Mutations in a helical minibinder against a PqiC family protein

A leucine in the proline-rich tail of the target, a PqiC family protein from Asaia, lay at the centre of the site covered by a 67-residue helical minibinder. All structures and binding effects described here were computed, and however plausible, none was measured.

Target sequence: MKILLSLRSHRAMRRPVAVAALSLLAMTGLSACGSDPTLYSIAPVPGVAQQGGPVVVEVRTPVVTASLDRDEIVRQDKDYKLGIAKGNAWSEGIGDMIGRVLTQDLAQRLPGTTVFAQNDAVSTKPLAFVELTVTAFNADQQGNASLVGSLSVHGEKSGIGPNLTIPVQLQTHLENKQANTLVAGLSTLTGQLADLAAQKIRALPVLPVLPATP

Starting binder sequence: SMEEVIETMMETMKMIPETMMKIMEKMEENQGGDGELEQEIEYLMQFLKDLMEELMELMEMLKELMQ

Predicted starting complex, target first:
Amino acid sequence: MKILLSLRSHRAMRRPVAVAALSLLAMTGLSACGSDPTLYSIAPVPGVAQQGGPVVVEVRTPVVTASLDRDEIVRQDKDYKLGIAKGNAWSEGIGDMIGRVLTQDLAQRLPGTTVFAQNDAVSTKPLAFVELTVTAFNADQQGNASLVGSLSVHGEKSGIGPNLTIPVQLQTHLENKQANTLVAGLSTLTGQLADLAAQKIRALPVLPVLPATP
Amino acid sequence: SMEEVIETMMETMKMIPETMMKIMEKMEENQGGDGELEQEIEYLMQFLKDLMEELMELMEMLKELMQ
């Protein structure tokens, strides 16, 4: 009598445990199938290359407003709203991304000039600085790509002097609302910013280098 | 070398009147008291001072080489 009751209990428990385990595995499998965002980065866009200005330039890490300083790609919406482009994100912090790509774009435009980002492991003392504040880096309400902020380009020796900050307001048409189209547009605007920065670098006065004393 | 000092001194001396002309151009543009132009003028005035200091340093270097 005792052995038959024990065998019934073992047989009855194995079937519902197997169904429960299979159901639990299916539920965990479904939860693990969530989608990760597509990661984007802007890319360098070549422009007119011309020598001139200080030959060692540091691009300071851009300052980005808090509303833009996030992983999600932000869009300007109507009625004073900001929208999130769901399923799409930046591959890195916007400030670091813009600084890296601006450095590459600027270097391409200034042959013979060493251009490096603030966080690069470079021992060479900069002779000029490029500083950027970004207040918009998104699609605007009209569906254009927009880059808004301020740019400062100044020499090392004269950097104690007046602040030469200029407003930046750049826009380009977007053919559609896709994230890759926006990112391509923003890459183009970053290239246009590099054109302006290169022009400002080439216009900086350069002190003659003193000869070495024998 | 003495040749390098003389070449650098000639370049520095050429840049002084060029910088003064840029200052004068910016001052003419700034008839309405534009704050950005005022900052550019101050920047160029500081650069002019730096050029004059380098010229003085080059003259000292030349004096030492002529001994």
């Amino acid at each position: 009598m005792k052995i038959l009751l024990s065998l019934r209990s073992h047989r009855a428990m194995r079937r519902p445990v197997a169904v429960a385990a299979l159901s639990l595995l299916a539920m965990t499998g479904l939860s693990a199938c969530g989608s990760d965002p597509t990661l984007y980065s802007i890319a360098p866009v070549p422009g007119v290359a011309q020598q001139g200005g200080p030959v060692v330039v540091e691009v300071r890490t851009p300052v980005v407003t808090a509303s833009l300083d996030r992983d999600e790609i932000v869009r300007q919406d109507k009625d004073y709203k900001l929208g999130i482009a769901k399923g799409n994100a930046w591959s890195e912090g916007i400030g670091d991304m813009i600084g890296r790509v601006l450095t590459q774009d600027l270097a391409q435009r200034l042959p013979g000039t060493t251009v490096f980002a603030q966080n690069d492991a470079v021992s060479t003392k900069p002779l000029a600085f490029v500083e950027l504040t970004v207040t918009a880096f998104n699609a605007d309400q009209q569906g254009n790509a927009s880059l808004v902020g301020s740019l400062s380009v100044h020499g090392e020796k004269s950097g104690i002097g007046p602040n030469l900050t200029i407003p930046v307001q750049l826009q380009t048409h977007l053919e559609n609302k896709q994230a890759n189209t926006l990112v391509a547009g923003l890459s183009t605007l970053t290239g246009q910013l590099a054109d302006l920065a290169a022009q400002k670098i080439r216009a900086l006065p350069v002190l003659p280098v003193l000869p070495a004393t024998p | 070398s003495m040749e390098e000092v003389i070449e650098t001194m000639m370049e520095t001396m050429k840049m002084i009147p060029e910088t003064m002309m840029k200052i004068m151009e910016k001052m003419e543009e700034n008839q309405g008291g534009d704050g950005e132009l005022e900052q550019e003028i101050e920047y160029l005035m500081q650069f002019l001072k730096d050029l004059m200091e380098e010229l003085m340093e080059l003259m000292e270097m030349l004096k030492e080489l002529m001994q």

That leucine, Leu207, and its neighbours from Pro205 to Pro211 offered the binder mostly nonpolar side chains. Each candidate was made from the running best, initially the starting design. Mutations always refer to the binder, and residues numbered above 150 belong to the target.

The first candidate, E40F+M61V, changed two residues of helix 2: Glu40, which had no lasting target contact, and Met61, which rested on Pro211. It came out about level in the prediction and was not kept. Phe40 met Leu164, Val61 shifted to Thr213, and binder Glu36 and Gln39 gained polar contacts, all without net benefit.

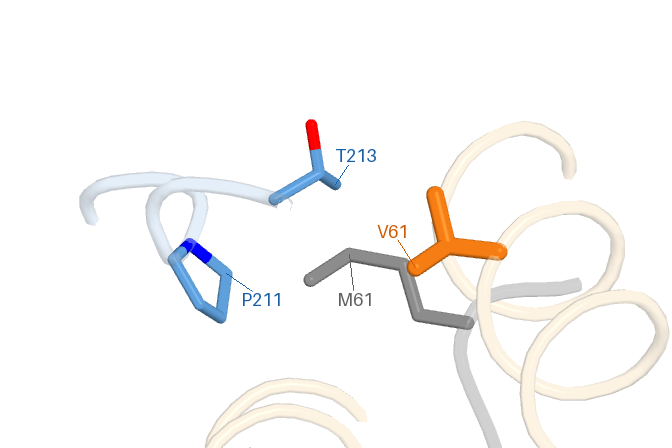
M61V near target Pro211 and Thr213, with the old side chain in gray, the new one in orange and target residues in blue. In every panel, a dashed line is a polar contact in that particular model; only those that persist from model to model count as bonds in the text.

E36I+M61S replaced Glu36, which had no regular partner, and the same methionine on Pro211. The modelled interface deteriorated. No reliable placement of the binder emerged, though serine may have been too small and polar to cover the tail.

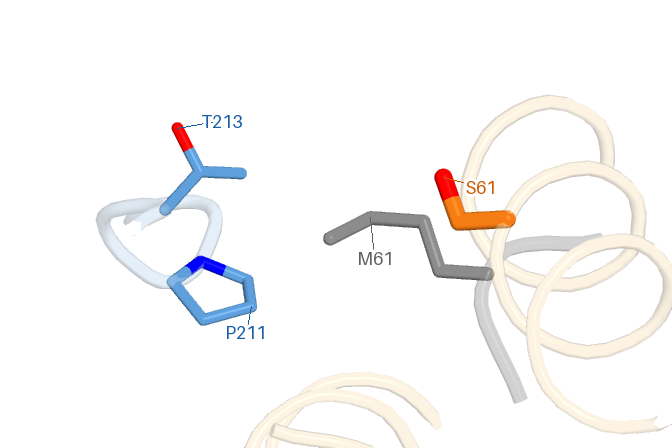
M61S beside target Pro211 and Thr213.

In E29Q+E54K, Glu29 had made no consistent contact, while Glu54 had lain against Leu210. This candidate came out behind in the prediction. Its binding geometry was uncertain, leaving the loss unexplained.

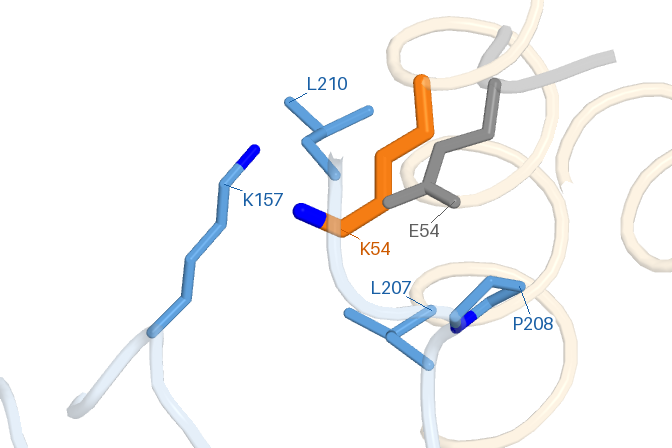
E54K with target Lys157, Leu207, Pro208 and Leu210.

F47Y+D50E+E57K altered Phe47, which covered Pro205, Val206 and Leu207; Asp50, which touched Lys157 and Leu207; and Glu57, which met Leu210. The prediction put it behind, with no dependable arrangement of the chains. A tyrosine hydroxyl might suit that nonpolar patch poorly, but the mutations were not separated.

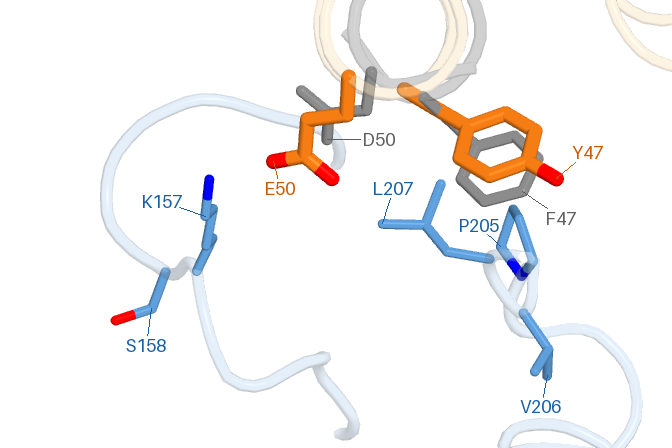
F47Y+D50E near target Lys157, Ser158 and Pro205 to Leu207.

L51Y+L58F put aromatic rings in place of leucines that contacted Leu207 and Leu210, respectively. The modelled interface deteriorated sharply. The binder could not be placed with confidence, possibly because rigid rings crowded the fit between leucines.

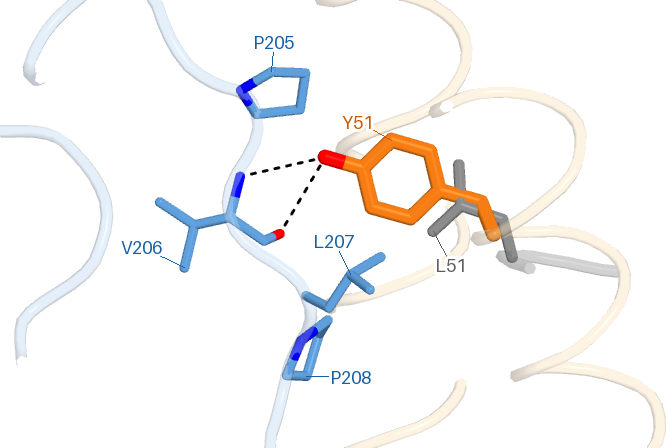
L51Y alongside target Pro205 to Pro208.

D50W+L51Y enlarged Asp50, next to Lys157 and Leu207, together with Leu51, also on Leu207. It came out behind in the prediction. The complex was poorly defined, again consistent with limited room around Leu207.

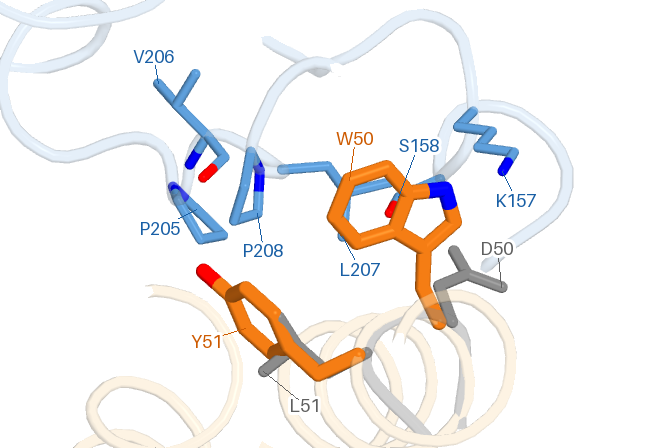
D50W+L51Y overlaid on the earlier design's pose, with target Lys157, Ser158 and Pro205 to Pro208.

M15Q+F47Y changed Met15, which lay on Pro208 from helix 1, and the phenylalanine covering Pro205 to Leu207. The modelled interface deteriorated, and no clear binding mode remained. Tyrosine at position 47 had now appeared in two losing candidates, which cast suspicion on it without isolating it.

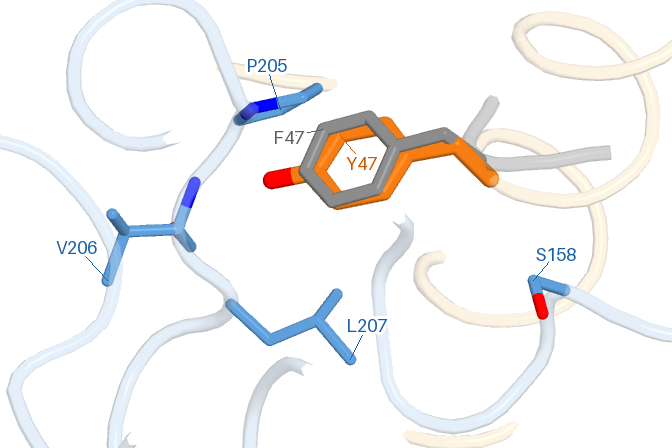
F47Y with target Ser158, Pro205, Val206 and Leu207.

E4S+E36K+F47W replaced Glu4 on Pro211, the unengaged Glu36, and Phe47 on the tail. This combination fell behind in the prediction and gave no trustworthy geometry. Tryptophan may have been too large for the phenylalanine's place, although either other mutation could have contributed.

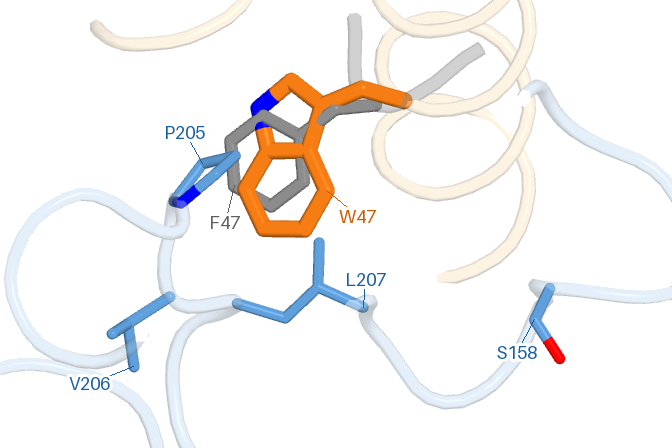
F47W near target Ser158 and Pro205 to Leu207.

E11T+E40M exchanged Glu11, which leaned on Pro208, and Glu40, which lacked a steady partner. The modelled interface was about as good as before, so the starting design remained the running best. Thr11 only grazed Pro208, as Met40 did Leu164. Binder Tyr43 gained Gly161 but lost Leu204 and its hydrogen bond to the Gly155 backbone.

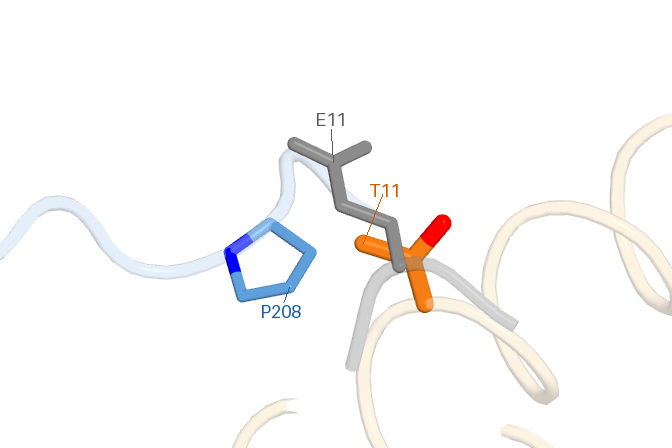
E11T beside target Pro208.

Q46W+E54R+L58A changed Gln46, which had no stable contact, and Glu54 and Leu58, both against Leu210. It came out ahead in the prediction and became the running best. Trp46 lay on Gly161 and Pro162, while Arg54 spanned Leu207 and Leu210 and hydrogen-bonded to the Pro208 backbone. Ala58 hardly reached Leu210. Binder Thr8 moved from Pro211 to Pro208 and Leu210, gaining a hydrogen bond to the Val209 backbone. A flat ring suits an exposed glycine and proline, and arginine can cross nonpolar side chains to reach a carbonyl, so both plausibly helped.

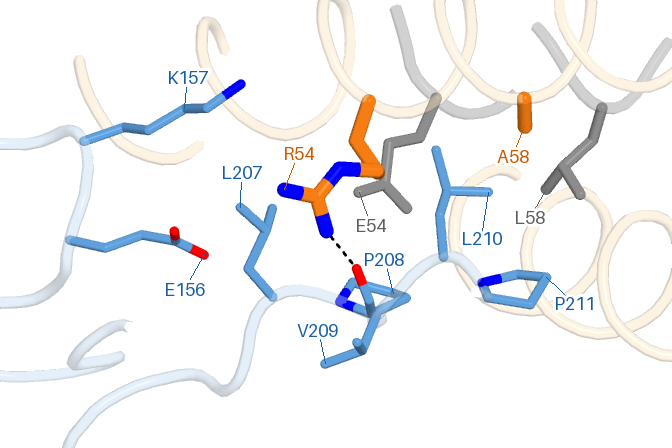
E54R+L58A with target Glu156, Lys157 and Leu207 to Pro211.

V5N+E53Q altered Val5, which sat on Pro211, and Glu53, which had no persistent contact. The modelled interface deteriorated greatly. The binder's position became uncertain, perhaps because polar asparagine was a poor partner for the proline ring.

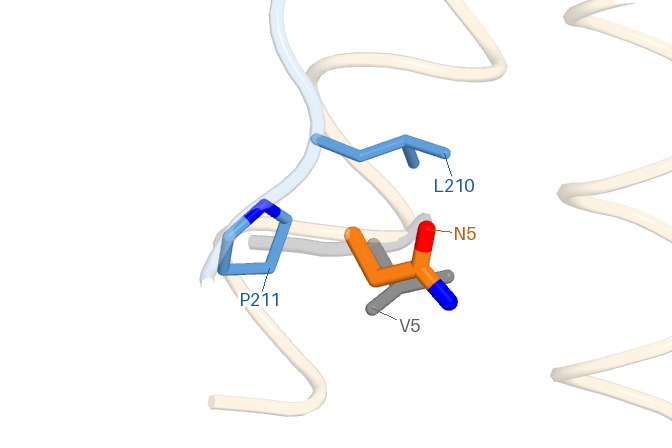
V5N superimposed on the earlier design's pose, near target Leu210 and Pro211.

T12I+D50F+L51F changed Thr12, which brushed Pro208, Asp50 by Lys157 and Leu207, and Leu51 on Leu207. The prediction placed it far behind, without a settled complex. As with earlier aromatics at positions 50 and 51, crowding was a reasonable inference.

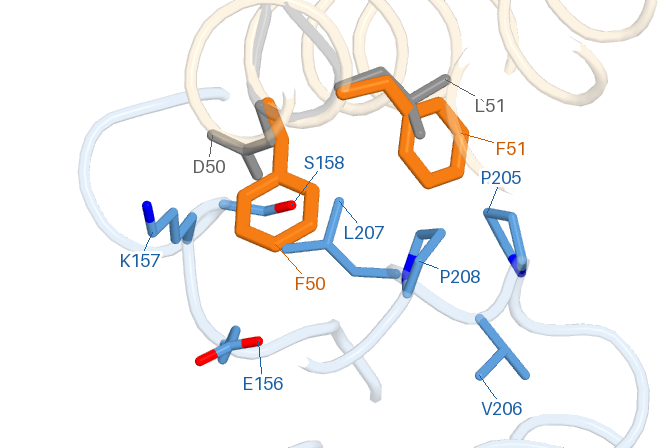
D50F+L51F laid over the earlier design's pose, with target Glu156 to Ser158 and Pro205 to Pro208.

M15Q+E64K replaced Met15 on Pro208 and Glu64, which did not engage the target. The modelled interface improved, and both mutations were carried forward. Gln15 kept the Pro208 contact and added a hydrogen bond to the Val206 backbone, whereas Lys64 found no partner. An amide with roughly methionine's reach probably suited this spot, suggesting that F47Y had driven the earlier loss with M15Q, though the background had since changed.

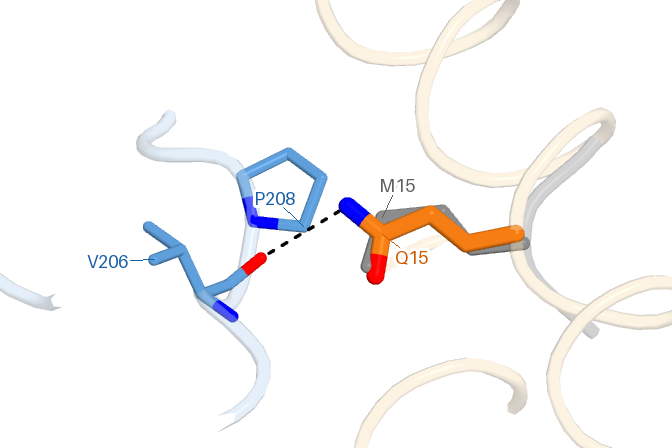
M15Q next to target Val206 and Pro208.

M45K+M61L changed Met45, which had no sustained contact, and Met61, by then only skimming Leu210, Pro211 and Thr213. The candidate came out ahead in the prediction and took over as the running best. Leu61 settled against Leu210, binder Asp50 gained a hydrogen bond to the Ser158 backbone, and binder Tyr43 reached Asn163. Lys45 stayed uninvolved. Closer leucine packing, a more polar outer surface, or both could explain the gain.

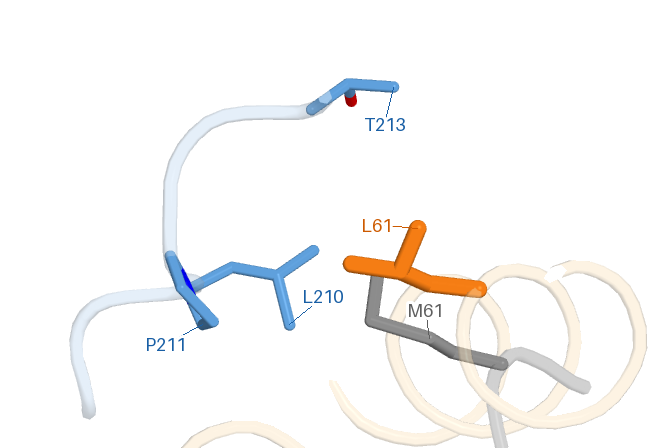
M61L with target Leu210, Pro211 and Thr213.

Q15R+W46L+L61F replaced Gln15 at Val206 and Pro208, Leu61 on Leu210, and Trp46, which now covered Lys157 and Ile160 to Pro162. A large deterioration of the modelled interface followed. Arg15 retained the backbone hydrogen bond but lost Pro208, Leu46 scarcely reached Ser158, and Phe61 moved to Thr213 and Pro214. Lost packing on both loop and tail likely outweighed a new salt bridge from binder Glu53 to Lys157.

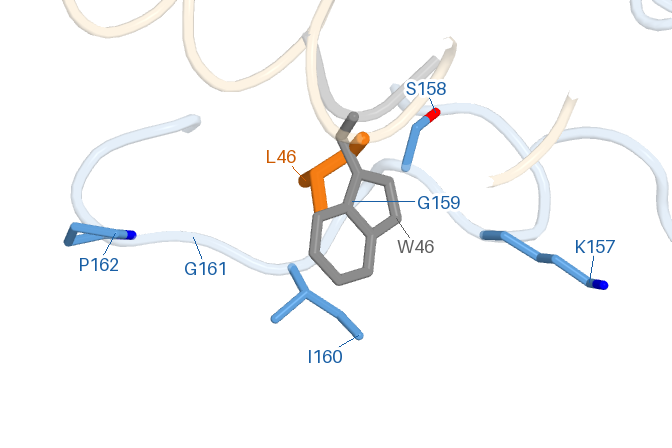
W46L beside the target loop from Lys157 to Pro162.

T8V+T12S+W46Q altered Thr8, which touched Pro208 and Leu210 and bonded to the Val209 backbone, Thr12 at the edge of Pro208, and Trp46 on the loop. It came out far behind in the prediction. Val8 preserved the packing but had no hydroxyl for the hydrogen bond, Ser12 remained marginal, and Gln46 met only Ser158. The binder also lost Glu36's salt bridge to Lys200, Gln39's hydrogen bond to Thr165 and Tyr43's contact with His154. Removing the hydroxyl and removing the ring may each have mattered.

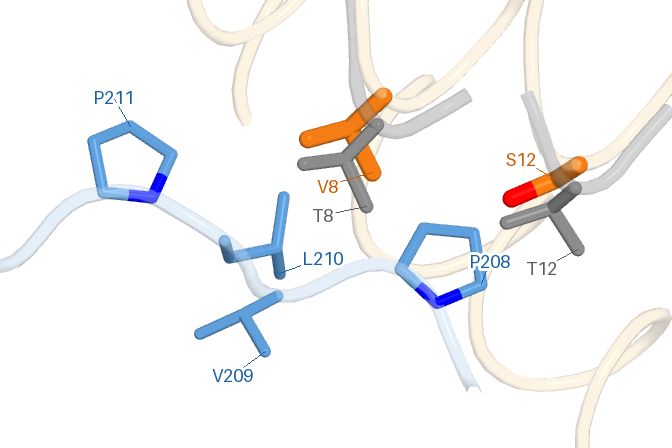
T8V+T12S along target Pro208 to Pro211.

V5M+T8W+A58K enlarged Val5 on Pro211, Thr8 against Pro208 to Leu210, and Ala58 at the fringe of Leu210. The modelled interface deteriorated severely, leaving no credible placement. Tryptophan at position 8 would have removed the hydroxyl and may have pushed the tail away.

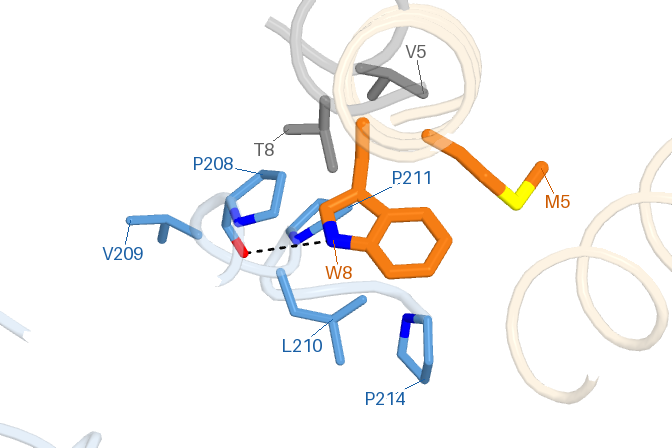
V5M+T8W with target Pro208 to Pro211 and Pro214.

The best design overall carried M15Q+M45K+Q46W+E54R+L58A+M61L+E64K. It came out far ahead of the starting design in the prediction, and its interface was modelled with confidence.

Final binder sequence: SMEEVIETMMETMKQIPETMMKIMEKMEENQGGDGELEQEIEYLKWFLKDLMERLMEAMELLKKLMQ

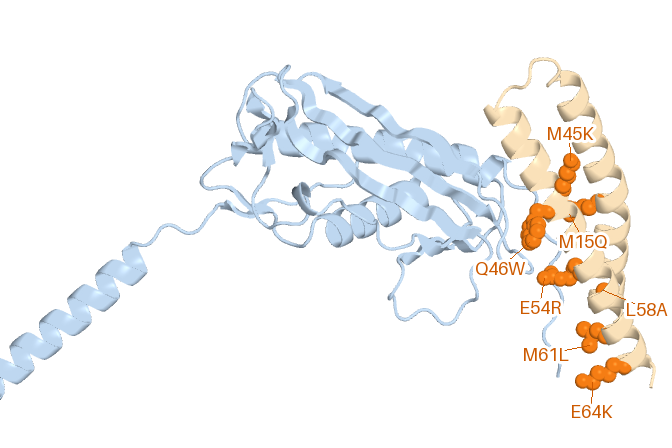
The whole final complex, with the target in pale blue, the binder in pale orange and side chains that differ from the start as orange spheres.

The predictions favored a binder that covered the target's tail with nonpolar side chains while hydrogen-bonding to its backbone. Binder Val5, Phe47, Leu51 and Leu61 supplied packing, and Thr8, Gln15 and Arg54 reached the backbone of Val209, Val206 and Pro208, respectively. At the neighbouring target loop, they favored a broad ring at position 46 and a small polar Asp50 bonded to Ser158. Binder Tyr43 and Gln39 bonded to the backbone of Gly155 and Thr165 but were never varied, and Glu36 paired with Lys200. Candidates fared worse when they contained aromatics at 50 or 51, tyrosine or tryptophan at 47, or replacements for Val5, Thr8 or Trp46. Because every candidate combined mutations, these changes to avoid were inferred from patterns rather than established one at a time.